# Shaping a minibinder against a TfoX domain protein

The starting design is a helical minibinder of 89 residues, set against a TfoX N-terminal domain-containing protein from Actinomycetota.

Target sequence: MGYDVDLADRLRAQLSRSGEPFIERAMFGGLGFMLGGHMAVAASGAGGLLLRCAPDDTEARTEASGVERFEMRGRPMNGWLHVSREVVADDEALARWVAVGTSYAAGLPPKTGEA

Starting binder: SEEEEELISRLSWKEKMEIWILLSKAEDPYFDGDEEGVDEVFEDYVELARESPARYAEALKGLRLLAREPDRREFALYIARRLERAMRQ

Every structure and change in binding here is a prediction, not a measurement.

The binder's helix 2 lies across the target's strands. Its Trp13, Met17, Trp20 and Ile21 cover a hydrophobic surface that includes target Met27, Phe28, Phe70 and Trp80. Around this patch, binder Glu27 and Asp28 pair with target Lys111, while helix 3 meets the target loop carrying Met72, Arg73 and Arg75.

Each design mutates the best binder so far, called the incumbent.

## Design 1: E58K/L66Y/D71E

Binder Leu66, in helix 4, rests on target Met27, while Glu58 in that helix and Asp71 in a loop have no steady partner. The model finds this design less likely to bind. It cannot be placed confidently, so contacts offer no explanation.

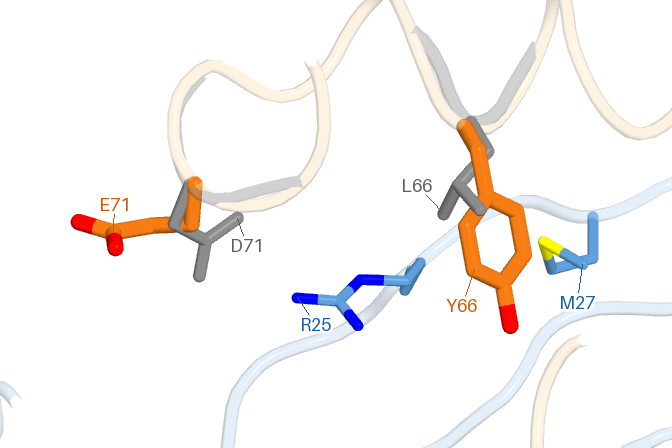
L66Y and D71E overlaid on the incumbent's pose near target Arg25 and Met27, with old side chains gray, new ones orange and target residues blue. Each close-up shows one of several predicted models, with close polar atoms joined by dashes; the text follows the consensus of the predictions, so the two can differ.

## Design 2: D44E/L66M/R72T

In helix 3, binder Asp44 touches target Met72 and pairs with Arg73 and Arg75. Binder Leu66 meets target Met27, and binder Arg72, in a loop, sits near the like charges of target Arg25 and Lys111.

Predicted binding is about unchanged, and the incumbent stays. Met66 keeps its contact, Glu44 loses its partners and Thr72 removes a positive charge. Reduced repulsion may offset the lost salt bridges.

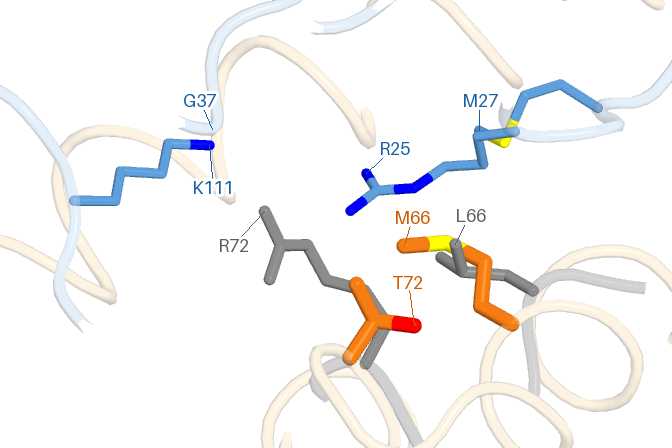
R72T and L66M beside target Arg25, Met27, Gly37 and Lys111.

## Design 3: E18K/I19L/F31Y

All three mutations lie in helix 2, where Glu18 grazes target Glu71, and Ile19 and Phe31 make no lasting contact. The result is a predicted gain, and this design becomes the incumbent.

Lys18 hydrogen-bonds to the backbone of target Glu71, Leu19 reaches target Phe28, and Tyr31 meets target Thr112. Replacing an acid near another acid plausibly helps, as does covering an aromatic ring, but the contributions cannot be separated.

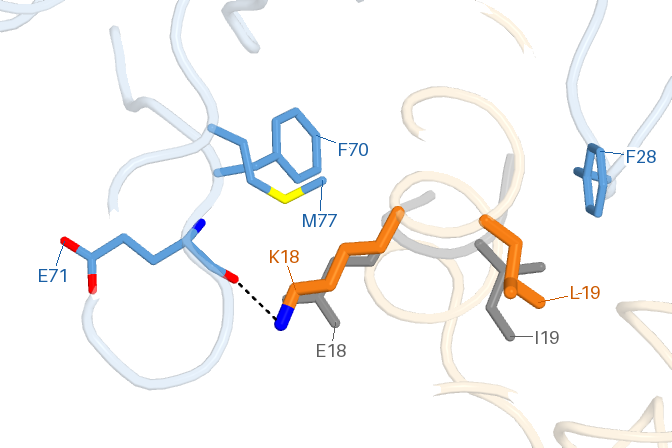
E18K and I19L with target Phe28, Phe70, Glu71 and Met77.

## Design 4: D44E/G62L

Binder Asp44 now touches target Met72 and pairs with Arg75, while Gly62, in helix 4, skims target Met27 and Phe28. A large predicted loss follows.

Leu62 reaches Phe28, but binder Lys16 and Met17 lose that ring, and Glu44 forms no salt bridge. The added bulk may displace helix 2.

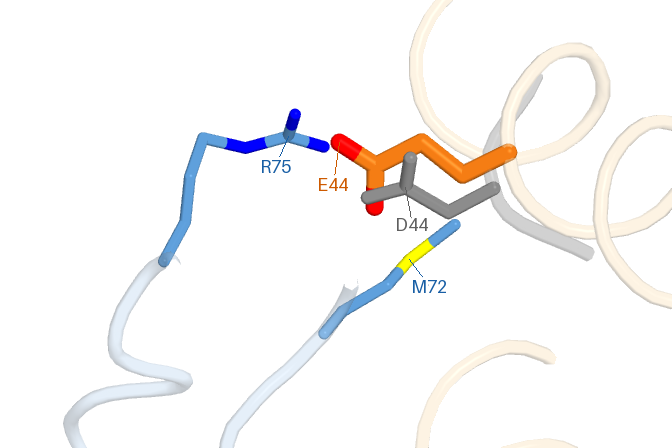
D44E beside target Met72 and Arg75.

## Design 5: K25M/D28M

Methionine replaces two helix 2 residues: Lys25, which brushes target Trp80, and Asp28, which pairs with target Lys111. By the model, binding becomes less likely.

Met25 still only brushes Trp80, and Met28 leans on target His38. That contact may be poor compensation for the salt bridge.

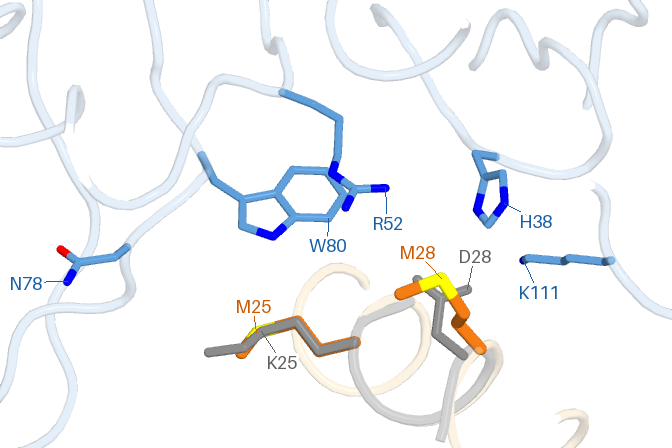
D28M and K25M among target His38, Arg52, Trp80 and Lys111.

## Design 6: K18E/L19I/D71E

Binder Lys18 bonds to the backbone of target Glu71, Leu19 covers target Phe28, and Asp71 touches target Gly113. With these replaced, the design is far less likely to bind, by the model.

All three interactions disappear. Two mutations reverse changes from design 3, which supports a role for Lys18 and Leu19, though D71E may share the blame.

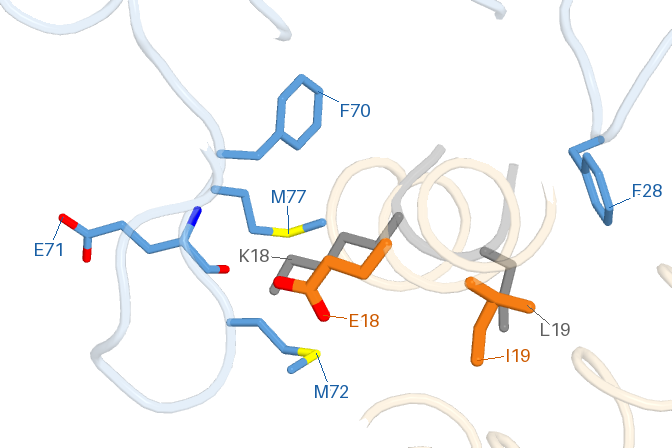
K18E and L19I near target Phe28, Glu71, Met72 and Met77.

## Design 7: D44E/E58Q

Binder Asp44 engages target Met72 and Arg75, and binder Glu58 now lies against target Phe28. The model predicts a large loss.

Glu44 keeps the salt bridge but leaves Met72. Gln58 hardly reaches Phe28, and binder Lys16, Met17 and Leu19 all lose it. Since D44E also appeared in the neutral design 2, uncovering Phe28 may be the greater problem.

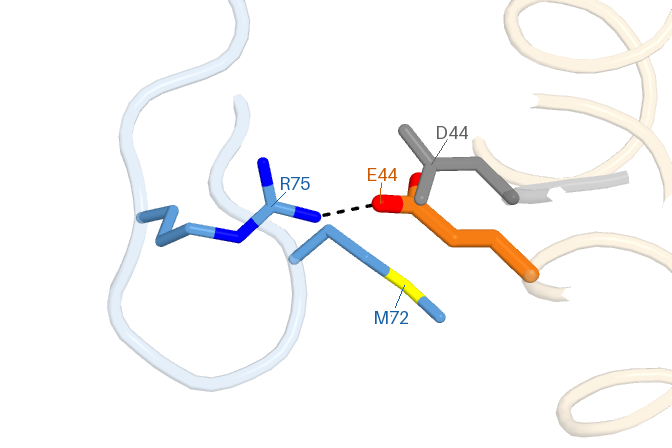
D44E with target Met72 and Arg75.

## Design 8: L23M/S24T

In helix 2, Leu23 contacts target Phe28 and Ser24 contacts target Trp80. The model rates this design more likely to bind, and both mutations carry forward.

Met23 spans target Met27 and Phe28, Thr24 stays on Trp80, and binder Trp20 adds target Ala42. A longer, flexible chain and an extra methyl group probably improve the hydrophobic fit.

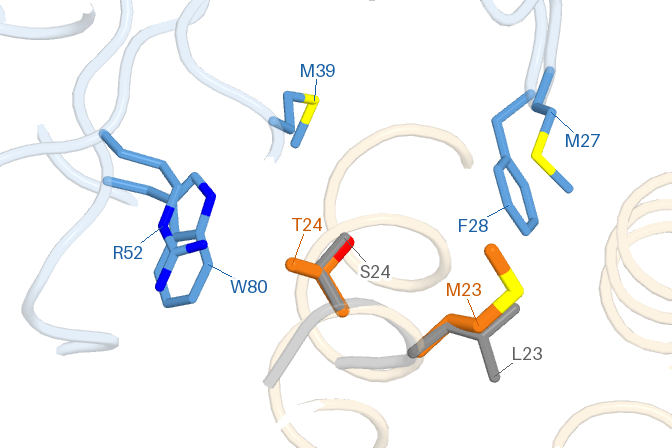
S24T and L23M against target Met27, Phe28 and Trp80.

## Design 9: K16R/K25M/E51L

Lys16 and Lys25 of helix 2 rest on target Phe28 and Trp80 respectively, while Glu51 of helix 3 has no regular partner. Predicted binding falls sharply. No reliable pose emerges, leaving the cause unclear.

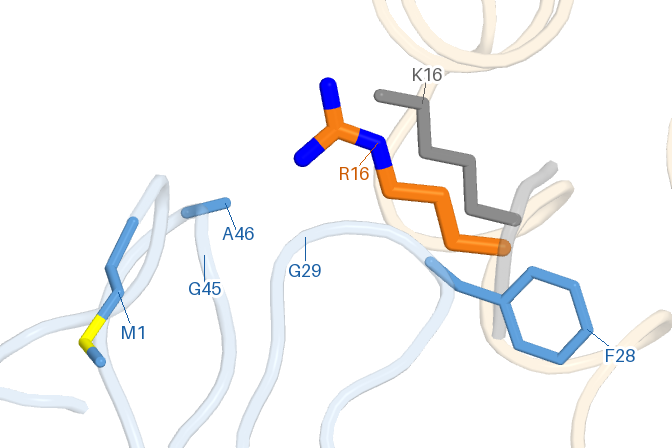
K16R near target Met1, Phe28 and Gly29.

## Design 10: K16R/K25M/E35P

The same two lysines, on target Phe28 and Trp80, change alongside Glu35, a helix 3 residue without steady target contact. This is also a large predicted loss, with no dependable pose. The shared K16R/K25M pair is a suspect, but neither mutation is isolated.

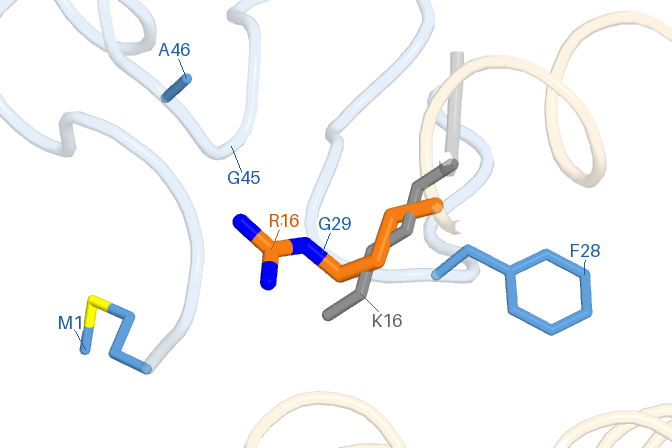
K16R with target Phe28, Gly45 and Ala46.

## Design 11: W13H/M17I/W20F

In helix 2, Trp13 touches target Gly45, Ala46, Phe70 and His82, and Met17 bridges target Phe28 and Phe70. Trp20 fills a site lined by target Met27, Phe28, Gly30 to Gly32, Met39 and Ala42. The model makes binding far less likely.

His13 hydrogen-bonds to target Ser44 but leaves Phe70 and His82. Ile17 trades Phe28 for target Leu50, and Phe20 reaches only target Met27, Met39 and Trp80. The smaller rings probably cannot cover what the tryptophans did.

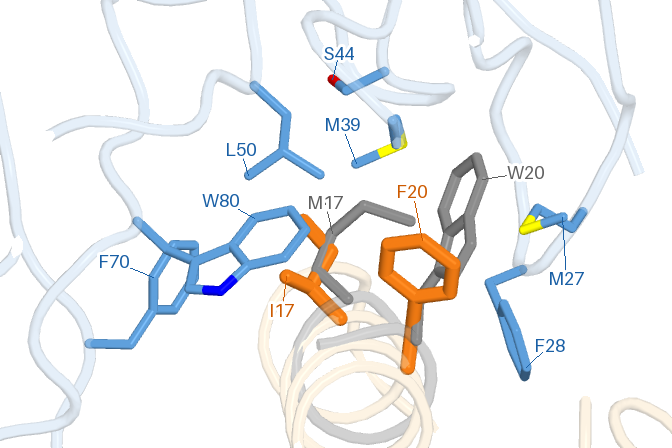
W20F and M17I among target Met27, Phe28, Met39, Leu50, Phe70 and Trp80.

## Design 12: K16R/E35P/V41A

Binder Lys16 lies on target Phe28, while Glu35 and Val41 of helix 3 have no steady target contact. This combination brings a predicted gain and becomes the incumbent.

Arg16 stays on Phe28, Pro35 and Ala41 remain off the interface, and binder Lys18 gains target Phe70. Arginine's flat end may suit an aromatic ring, or helix 3 may settle differently. Only positions 25 and 41 distinguish this from design 10, so context evidently matters.

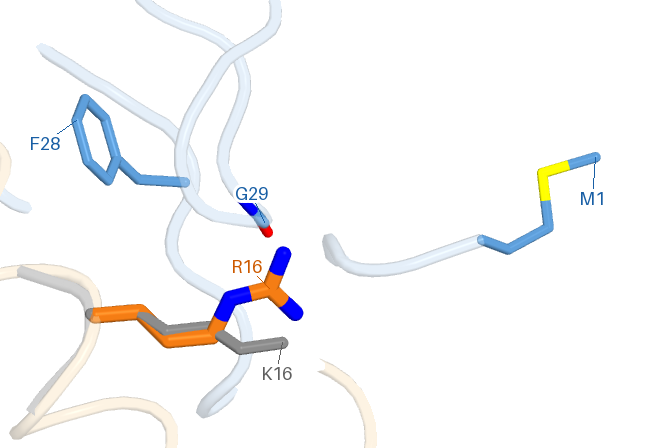
K16R beside target Met1, Phe28 and Gly29.

## Design 13: E58S/R68E

Binder Glu58 sits against target Phe28, and binder Arg68, in a loop, has no lasting partner. The predicted loss is large.

Ser58 scarcely meets the ring, and binder Arg72 loses a hydrogen bond to the backbone of target Gly37. Serine may be too short, though the charge reversal could also disturb the binder's loop.

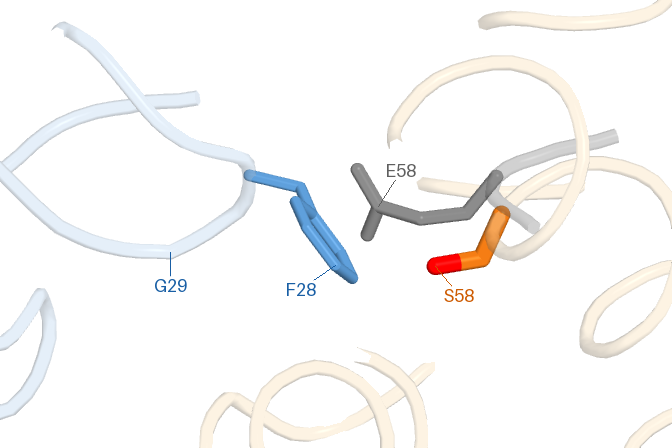
E58S next to target Phe28 and Gly29.

## Design 14: I21K/T24I/D71M

Binder Ile21 nestles among target Phe70, Met77 and Trp80. Binder Thr24 also meets Trp80, while Asp71 now lacks a steady partner. By the model, this design is much less likely to bind.

Its placement is uncertain, but burying a lysine's charge in that hydrophobic cluster is a plausible cause.

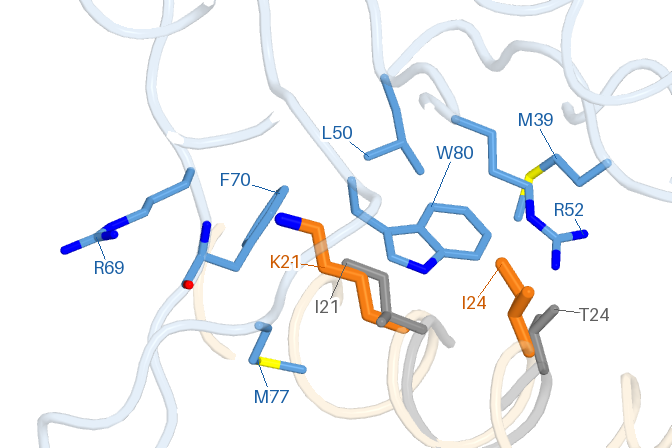
I21K and T24I overlaid on the incumbent's pose near target Phe70, Met77 and Trp80.

## Design 15: K14L/W20I/R72N

In helix 2, Lys14 pairs with target Glu68 and Trp20 occupies its broad site. Binder Arg72 contacts target Gly37 and Lys111, close to Arg25. The outcome is a large predicted loss.

With no trustworthy pose, the reason is a guess: the mutations remove both a salt bridge and a large anchoring ring.

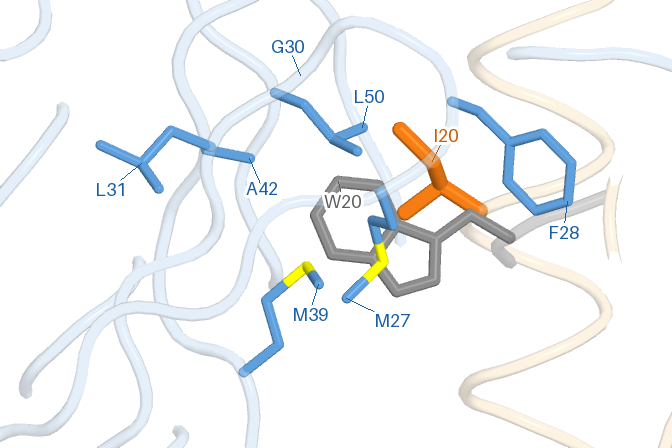
W20I amid target Met27, Phe28, Met39 and Ala42.

## Design 16: D28E/E58F

Binder Asp28 forms salt bridges with target Arg52 and Lys111, and binder Glu58 touches target Phe28. The modelled likelihood of binding drops steeply.

Glu28 keeps only the Arg52 salt bridge. Phe58 contacts target Met1 and Phe28, but binder Arg16, Met17 and Leu19 lose Phe28. As in design 4, bulk on helix 4 may compete with helix 2 for that ring.

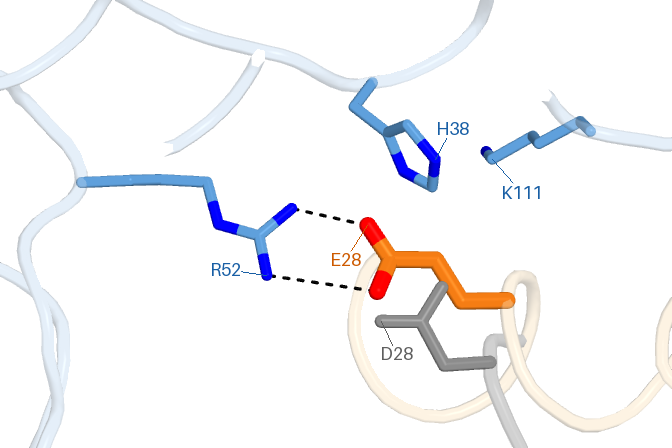
D28E with target His38, Arg52 and Lys111.

## Design 17: K25M/E47A/E84R

Binder Lys25 grazes target Asn78 and Trp80. Glu47, in helix 3, touches target Met72 and pairs with Arg73, while Glu84, in helix 5, has no steady target contact. The model judges this design more likely to bind, and it takes over.

Met25 settles on Trp80, Ala47 gives up the salt bridge, and Arg84 stays off the interface. Better packing may contribute, but K25M also appeared in designs 5, 9 and 10, so any benefit seems to depend on other positions.

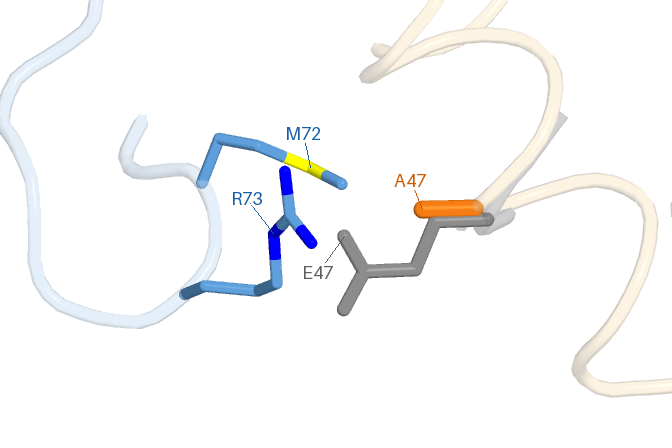
E47A beside target Met72 and Arg73.

## The final design

Design 17 is the best overall and, by the model, far more likely to bind than the start. It carries K16R/E18K/I19L/L23M/S24T/K25M/F31Y/E35P/V41A/E47A/E84R.

Final binder: SEEEEELISRLSWKERMKLWILMTMAEDPYYDGDPEGVDEAFEDYVALARESPARYAEALKGLRLLAREPDRREFALYIARRLRRAMRQ

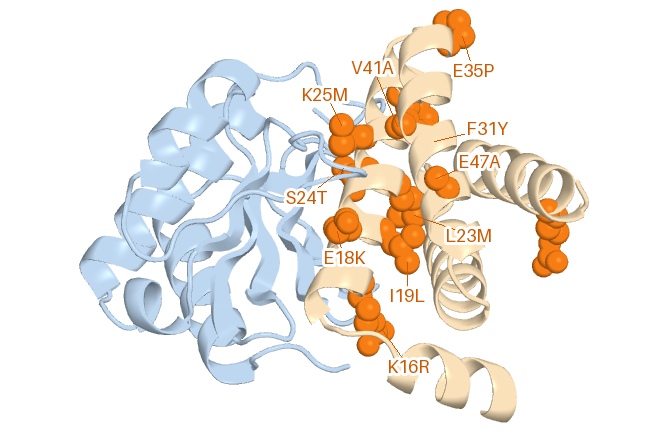
The final complex, with the target pale blue, the binder pale orange and side chains changed from the start as orange spheres.

## What this target wants

The predictions favor a hydrophobic face on helix 2, with large rings at Trp13 and Trp20 and nonpolar chains at Met17 and Ile21. Binder Arg16, Leu19 and Met23 gather around target Phe28, supported by Glu58, while binder Thr24 and Met25 cover target Trp80.

At the rim, they favor complementary charges: binder Lys14 and Lys18 near target Glu68 and Glu71, binder Glu27 and Asp28 facing target Arg25, Arg52 and Lys111, and binder Asp44 facing target Arg73 and Arg75.

They argue against shrinking the tryptophans, putting a charge at position 21, replacing Asp28 or Glu58, and pulling helix 2 off target Phe28. Lengthening Asp44 never accompanies a predicted gain. Because the mutations came in groups, these preferences are firmer for combinations than for any single residue.